Nanobody variants against a Cardiobacterium DUF4878 protein

The starting design was a nanobody (VHH) modelled against a DUF4878 domain-containing protein from Cardiobacterium. All structures and binding effects here are computed rather than measured, and may be mistaken.

Target: MKKHLFPLIAALAFPLAHAADSALDAARLFFEAVRDQQGAAAVAQLAIPADQRDAFQKMIDNGDITRIFAEHGGIERFSIDETGVKDTQHQLVRVTVHSKDGNSAPFGDILIIHTDDRGWLVDARSF

Starting nanobody: EVQLVESGGGVVQPGGSLRLSCVASRISISKINVAWYRQTPGNQRDWLATIGRLGITDYADSVKGRFTVSRDNAKNTVYLQMNSLRPEDTALYYCRDKNKGYWGQGTLVTVSS

The predicted pose of the binder on its target:
């Protein structure tokens, strides 16, 4: 006889994510915000000392990070790959920057940490 | 291969100040995380401070508030400003790429009363 199908009530809510539920999502949200010069969104994904938060946000808002990649036409996207180095509260990911002129270069290995109150965040001490 | 060369060491009295330089060649300093270490005879190298490629700084408790790491991308240089120096700060000081740098010859700081 046929199996009972669970009624699929599509969740039509499209909430804006603040903190990510996975390390890869936290890294993606952070680096997209950096690419797009959205400093507040970037800092929202970041575990960063409080006395450095405003300066870092302003640096992103001002385009200081994207200017580093200006010789390659700007940042097209970041790719983020698992390294396999992880535990329940830490995950190391490998980030590659892909520039608009087709250049690709390693950004580096970035630590993502799980916090009790904010979920997964990029650890600012990685950069 | 990143090449980092330390300079600026010397002899100072307690309470004095020095600024050390860490000059990079063959790569932009803006693409690496640079860390400062020091070593006294018979001991391992101690980490002191890091400045990341995006400007985040971190300090060992022993130097926090007295030492400041900074970067000048135009001069391809990282600095370690050392204030309120004490005799126990006497050491050979090194900078390198935090993750995969080589140890250079270092620069000697002597704080003598």
């Amino acid at each position: 006889m046929k199996k009972h199908l669970f009624p699929l009530i599509a969740a039509l809510a499209f909430p804006l994510a603040h903190a990510a539920d996975s390390a890869l999502d936290a890294a993606r949200l952070f680096f997209e915000a950096v690419r797009d010069q959205q400093g507040a969104a970037a800092v929202a994904q970041l575990a960063i000392p409080a006395d450095q938060r405003d300066a870092f946000q302003k640096m992103i808002d001002n385009g200081d990070i994207t200017r580093i990649f200006a010789e390659h036409g700007g940042i097209e996207r970041f790719s983020i790959d698992e390294t396999g180095v992880k535990d329940t509260q830490h995950q190391l990911v490998r980030v590659t920057v892909h520039s608009k002129d087709g250049n690709s270069a390693p950004f580096g290995d970035i630590l993502i940490i799980h916090t009790d109150d904010r979920g997964w965040l990029v650890d600012a001490r990685s950069f | 291969e990143v090449q980092l060369v330390e300079s600026g060491g010397g002899v100072v009295q307690p309470g004095g100040s020095l600024r050390l330089s860490c000059v990079a060649s063959r790569i932009s300093i803006s693409k690496i995380n640079v860390a400062w270490y020091r070593q006294t005879p018979g001991n391992q190298r101690d980490w002191l401070a890091t400045i990341g490629r995006l400007g985040i700084t971190d300090y060992a408790d022993s130097v926090k508030g007295r030492f400041t790491v900074s970067r000048d991308n135009a001069k391809n240089t990282v600095y370690l400003q050392m204030n309120s120096l004490r005799p126990e700060d006497t050491a050979l000081y090194y900078c390198r790429d935090k993750n995969k740098g080589y140890w250079g010859q270092g620069t000697l700081v002597t704080v003598s009363s």

Numbering is sequential along each chain and follows no antibody scheme. The binder sat on the target mainly through CDR2. Its L54 lay against target F56, I65, F107 and F127, and its I56 against target I48, F56, A124 and F127. Binder R53 rested on target F107 and hydrogen-bonded to its backbone, while the backbone of binder T57 bonded to target Q52. Binder N33 in CDR1 and K98 in CDR3 bonded to the backbones of target S126 and R125, respectively. Each variant was compared with the reference, the best design up to that point.

Variant 1. N33Q+I56V was predicted to improve binding. In CDR1, the longer Q33 traded the hydrogen bond to target S126 for bonds to the backbones of R125 and F127, and also lay against F127. In CDR2, the smaller V56 gave up target F127 but kept I48, F56 and A124. Binder L54 gained target F30 and F69, and binder K31 formed a salt bridge with target E71. The two replacements could not be credited separately, and both entered the reference.

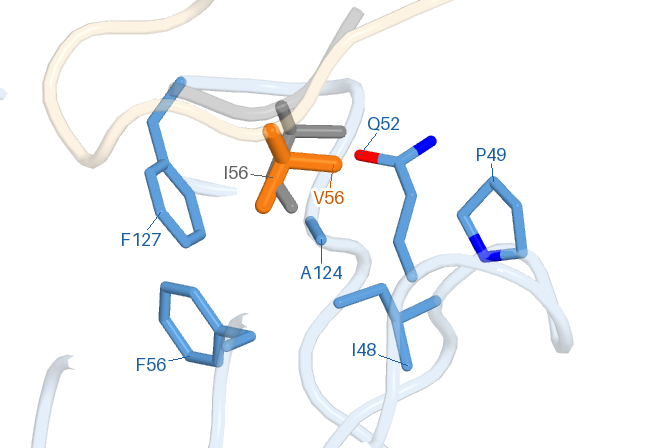
I56V among target I48, F56, A124 and F127, with the old side chain in gray, the new one in orange and target residues in blue. Only one of the repeated predictions is pictured each time, with dashes for its possible hydrogen bonds; some don't hold up in repeat predictions, and the text doesn't count them.

Variant 2. G52T was predicted to be severely damaging. Binder G52 in CDR2 had only grazed target F127, and with threonine the nanobody could not be placed reliably. A branched side chain may have lacked room, or the loop may have needed a backbone shape that glycine adopts more easily.

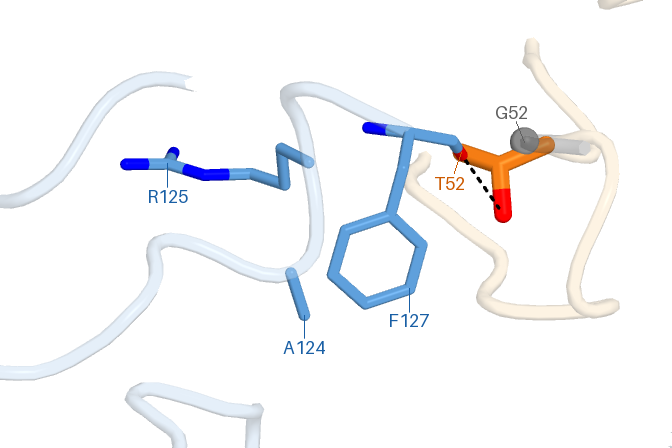
G52T near target A124, R125 and F127.

Variant 3. With R53W+D58Y, predicted affinity decreased sharply. Binder R53 had bonded to the backbone of target F107 and lain against F107 and F127, while binder D58 had formed a salt bridge with target R125. No dependable binding mode remained. Both CDR2 replacements put a bulky ring where a charged group had found a partner, so either could have been responsible.

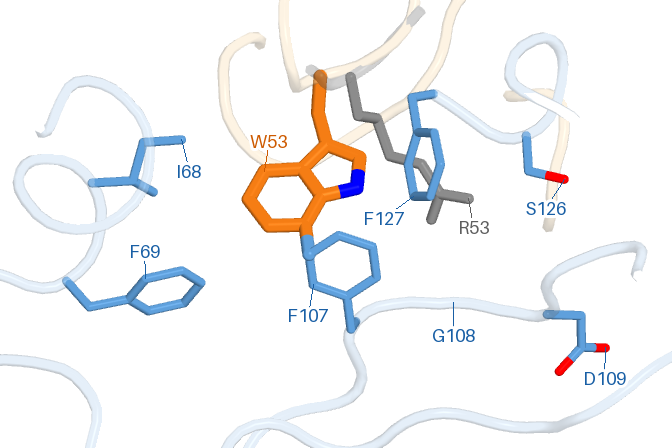
R53W with target F107, S126 and F127.

Variant 4. L54F was expected to enhance affinity. Like leucine, the new ring touched target F56, I65, F69, F107 and F127, but it exchanged F30 for I68. A larger, flat, nonpolar side chain probably filled this phenylalanine-rich pocket better. The salt bridge from binder K31 to target E71 disappeared, which suggested it was dispensable. F54 was carried forward.

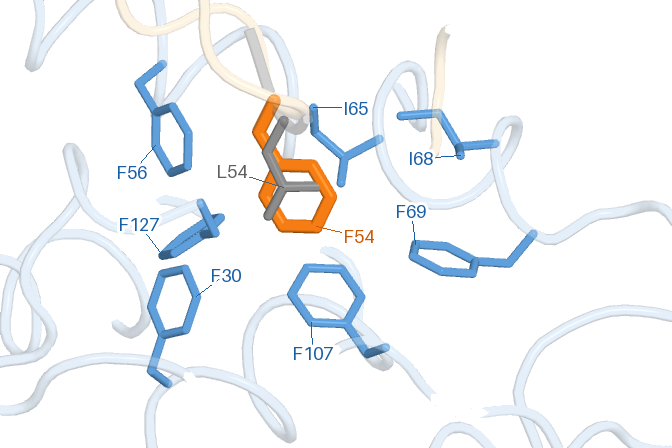
L54F among target F30, F56, I65, I68, F69, F107 and F127.

Variant 5. K98E, in CDR3, was predicted to impair binding. In the reference, binder K98 only brushed target R125, and glutamate made no lasting contact with the target. Placing an acid near that arginine therefore yielded no salt bridge, and such sparse contacts did little to explain the loss.

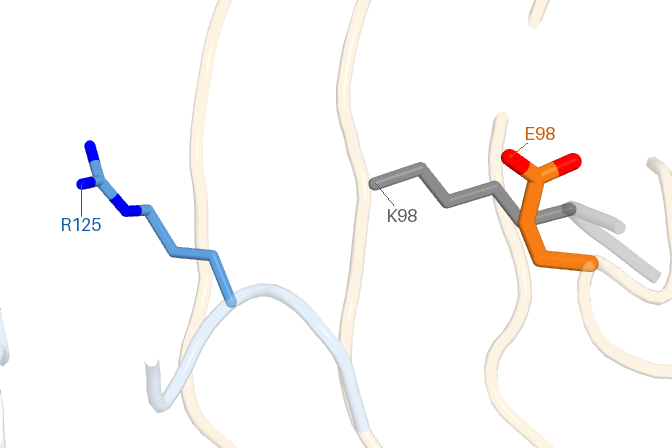
K98E near target R125.

Variant 6. R53Y was predicted to destabilize the complex greatly. Binder R53 had lain against target F107 and F127, bonding to the F107 backbone through its side chain and to F127 through its own backbone. The tyrosine variant had no trustworthy placement. Despite its aromatic neighbours, this position seemed to need the flexible reach and hydrogen-bond donors of arginine.

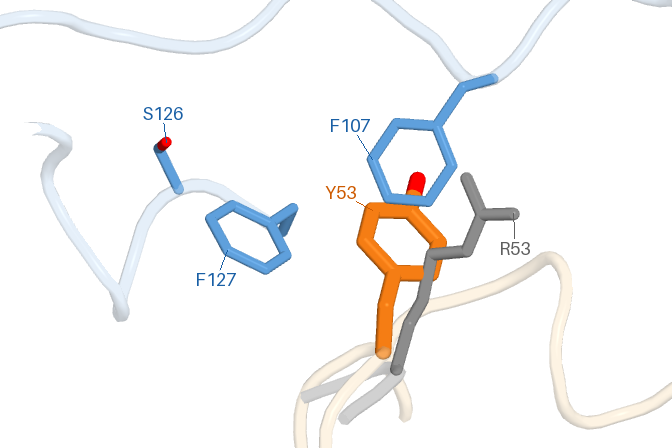
R53Y laid onto the earlier design's pose, with target F107, S126 and F127.

Variant 7. F54H was expected to reduce affinity substantially. Binder F54 had been surrounded by target phenylalanines and isoleucines, whereas histidine left the binding mode uncertain. Its ring is smaller and contains polar nitrogens, which probably found no partners to make up for leaving water.

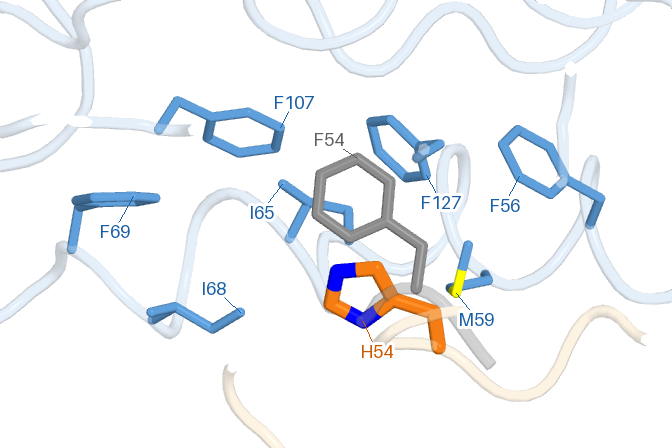
F54H among target F56, I65, I68, F69, F107 and F127.

Variant 8. Predicted affinity decreased with Q33R. Arginine kept the hydrogen bond to the backbone of target R125 and lay against S126 and F127, but lost glutamine's bond to F127. Binder F54 also exchanged target F69 for M59. The neutral amide, which can both donate and accept hydrogen bonds, appeared to match this stretch of backbone better.

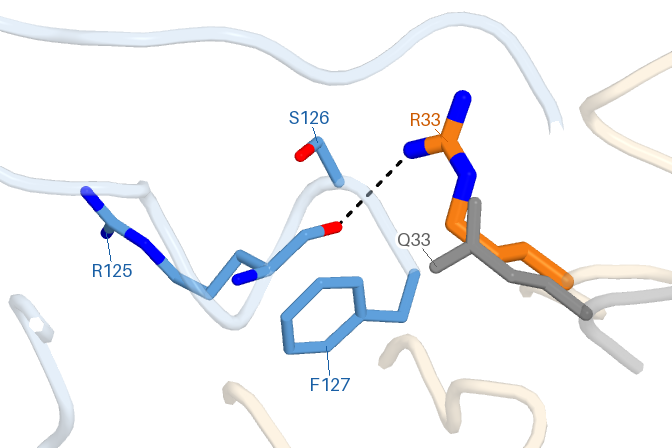
Q33R beside target R125, S126 and F127.

Variant 9. F54Y was predicted to be highly damaging. Adding just a hydroxyl to the ring that had nestled among target F56, I65, I68, F69, F107 and F127 left no reliable model of the complex. Together with the histidine result, this implied that the pocket disfavored polar groups even on an aromatic ring.

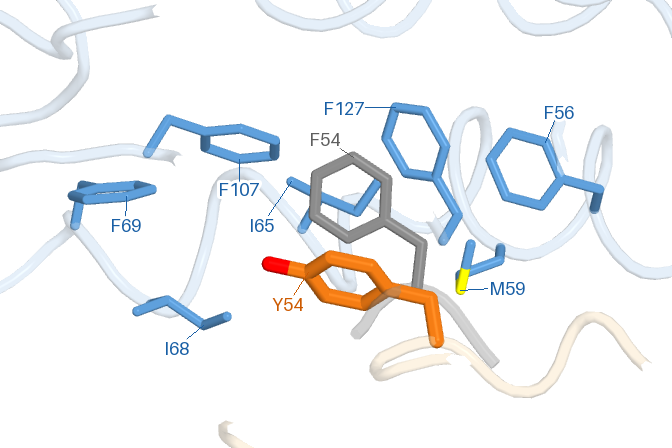
F54Y among target F56, I65, I68, F69, F107 and F127.

Variant 10. K98Q was predicted to impair binding severely. The faint contact of binder K98 with target R125 gave way to no persistent contact. Both replacements here removed a long, positively charged side chain, which may have mattered, but the contacts did not explain why glutamine cost so much.

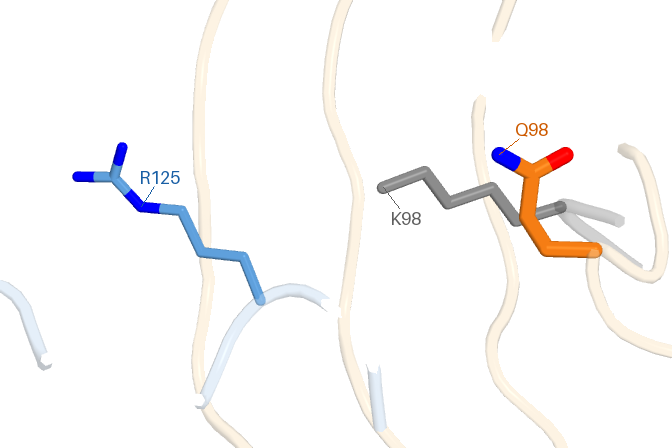
K98Q near target R125.

Variant 11. G55W, in CDR2, was predicted to be advantageous. Glycine had scarcely met target Q52, whereas tryptophan spread over M59, I65 and I68, and binder F54 picked up target F30. The broad indole ring probably helped by covering nonpolar helix surface beside the pocket that glycine could not reach. W55 joined the reference.

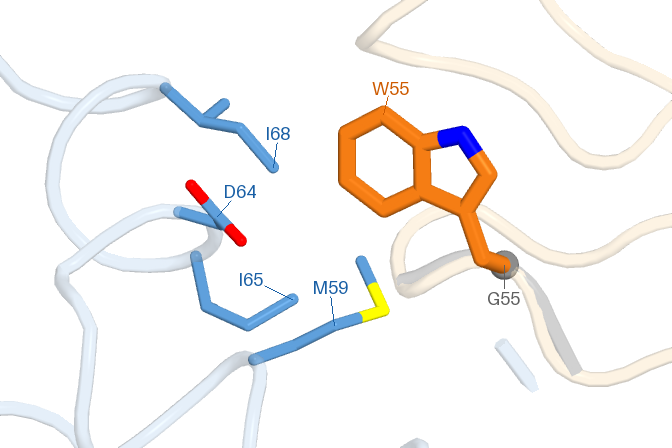
G55W with target M59, D64, I65 and I68.

Variant 12. For G52Y+T57S, predicted affinity decreased steeply. Binder G52 had been in marginal contact with target F127, and binder T57 had bonded to target Q52 through both backbone and side chain. The variant could not be positioned with confidence. Serine retains a hydroxyl, so crowding by tyrosine was a plausible cause, in line with G52T, although the pair was not separated.

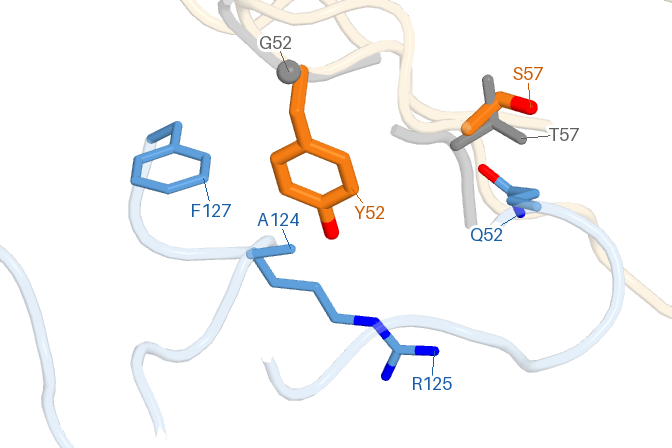
G52Y+T57S with target Q52, A124, R125 and F127.

Variant 13. R53Y, now in the reference carrying W55, was again expected to reduce affinity greatly. The arginine's hold on target F107 and F127 gave way to an unresolved binding mode. The added nonpolar contact from binder W55 apparently could not compensate.

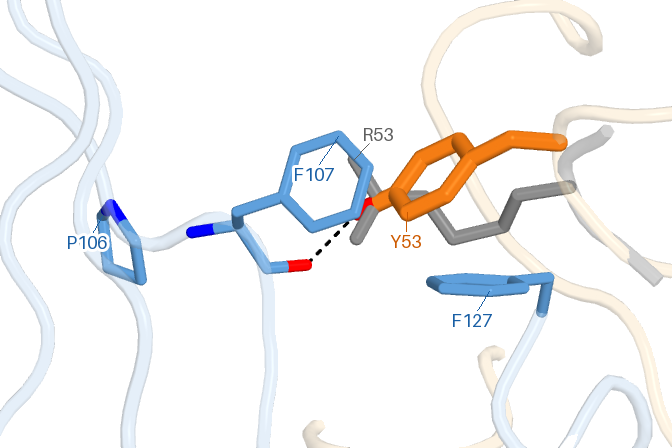
R53Y with target P106, F107 and F127.

Variant 14. R53L+W55Y was predicted to destabilize the complex markedly. Binder L53 still touched target F107 but lost the hydrogen bond to it and the contacts with F127. Binder Y55 kept target M59 and I65 but not I68. Elsewhere, binder Q33 shifted its backbone bonding from target R125 and F127 to S126, and binder F54 lost target F30, although the salt bridge from binder K31 to target E71 returned. Both shorter side chains covered less of the target, and their shares of the loss were unknown.

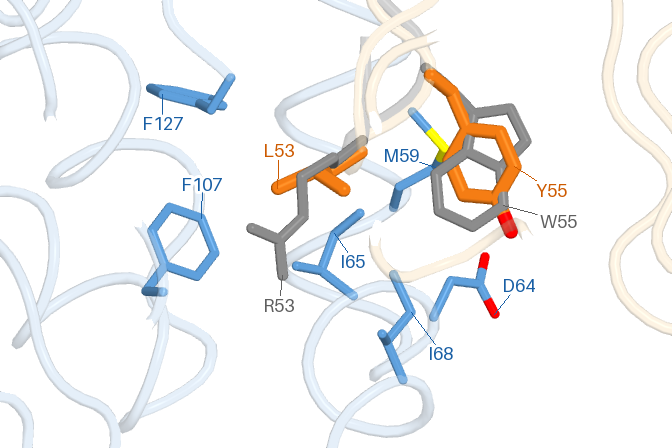
R53L+W55Y with target M59, I65, I68, F107 and F127.

Variant 15. T57N was predicted to impair binding heavily. Binder T57 had engaged target Q52 through backbone and side chain, and asparagine gave no convincing placement. Polarity alone seemed insufficient: threonine's hydroxyl position or branched shape may have been needed at this point in CDR2.

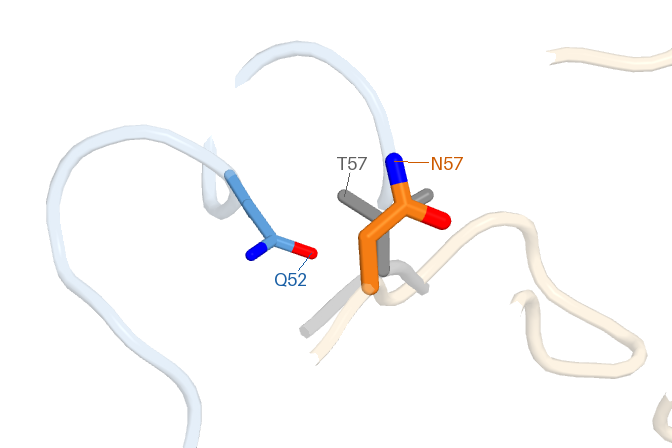
T57N beside target Q52.

Variant 16. V56Y brought a large decrease in predicted affinity. Binder V56 had fitted against target I48, F56 and A124, but the tyrosine variant did not settle into a reliable position. This recess had accommodated isoleucine and valine, and was probably too small for a phenol ring.

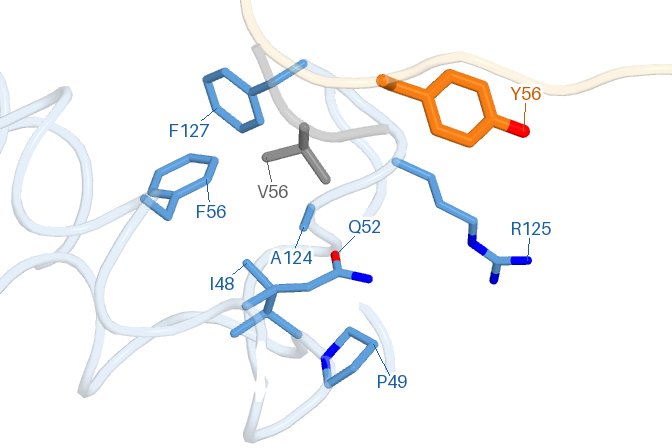
V56Y among target I48, P49, Q52, F56, A124 and F127.

Variant 17. V56R was expected to reduce affinity drastically. Valine's nonpolar contacts with target I48, F56 and A124 were replaced by no credible binding mode. Arginine is long as well as charged, so it probably suited this compact, greasy site in neither size nor chemistry.

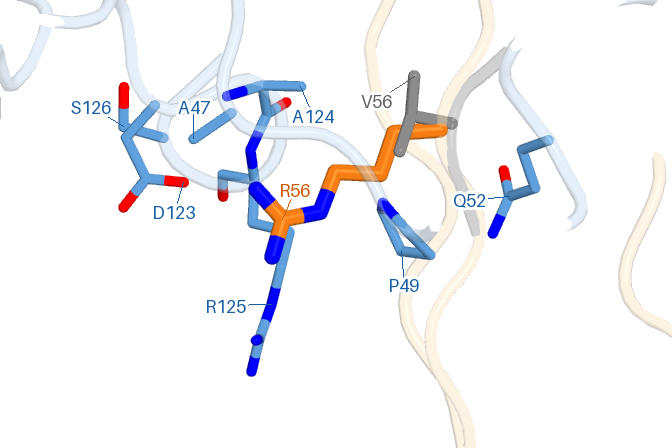
V56R laid onto the earlier design's pose, with target P49, Q52, D123, A124 and R125.

Variant 18. R53I+T57L was predicted to be very damaging. Neither aliphatic side chain could supply the hydrogen bonds that binder R53 had made to the backbone of target F107, or binder T57 to target Q52. The nanobody's placement became uncertain. Losing polar anchors on both sides of the nonpolar CDR2 tip was a likely cause, though neither replacement was tested alone.

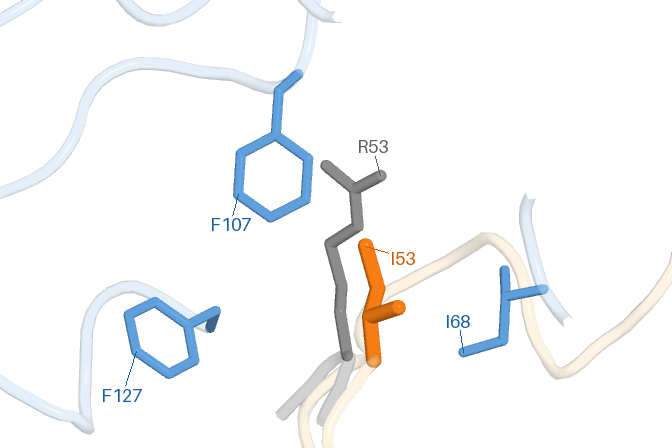
R53I with target I68, F107 and F127.

Variant 19. R53F+D58W was predicted to destabilize the complex severely. Phenylalanine could not reproduce the side-chain bond from binder R53 to target F107, nor tryptophan the salt bridge from binder D58 to target R125, and no dependable arrangement emerged. Because D58 was only ever replaced together with R53, its own importance remained open.

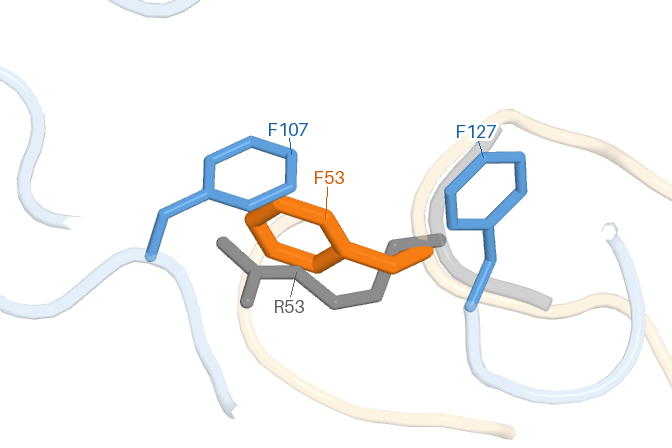
R53F with target F107 and F127.

The best design overall was variant 11, carrying N33Q+L54F+G55W+I56V. It was predicted to bind far better than the starting design, with a confidently modelled interface.

Final nanobody: EVQLVESGGGVVQPGGSLRLSCVASRISISKIQVAWYRQTPGNQRDWLATIGRFWVTDYADSVKGRFTVSRDNAKNTVYLQMNSLRPEDTALYYCRDKNKGYWGQGTLVTVSS

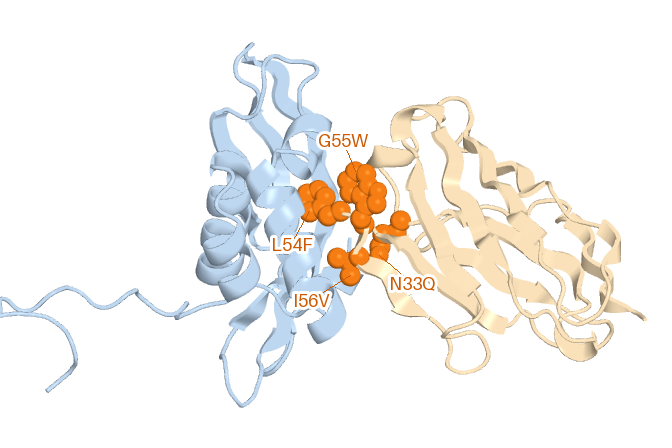
The whole final complex, with the target in pale blue, the binder in pale orange and side chains that differ from the start as orange spheres.

For this target, the predictions favored a nonpolar CDR2 tip with a different size at each position. Binder position 54 did best with phenylalanine, in the pocket lined by target F30, F56, I65, I68, F69, F107 and F127. Position 55 benefited from tryptophan over target M59, I65 and I68, while position 56 suited a compact aliphatic residue such as valine against target I48, F56 and A124.

Around that tip, the predictions favored specific polar anchors: binder R53 on the backbone of target F107, binder T57 on target Q52, and binder Q33 on the backbones of target R125 and F127. They also supported keeping binder K98, which bonded to the target R125 backbone in the final model, and, less certainly, the salt bridge from binder D58 to that same arginine. They argued against polar rings at binder position 54, bulky or charged residues at 56, enlarging binder G52, and trading the polar anchors for hydrophobic bulk.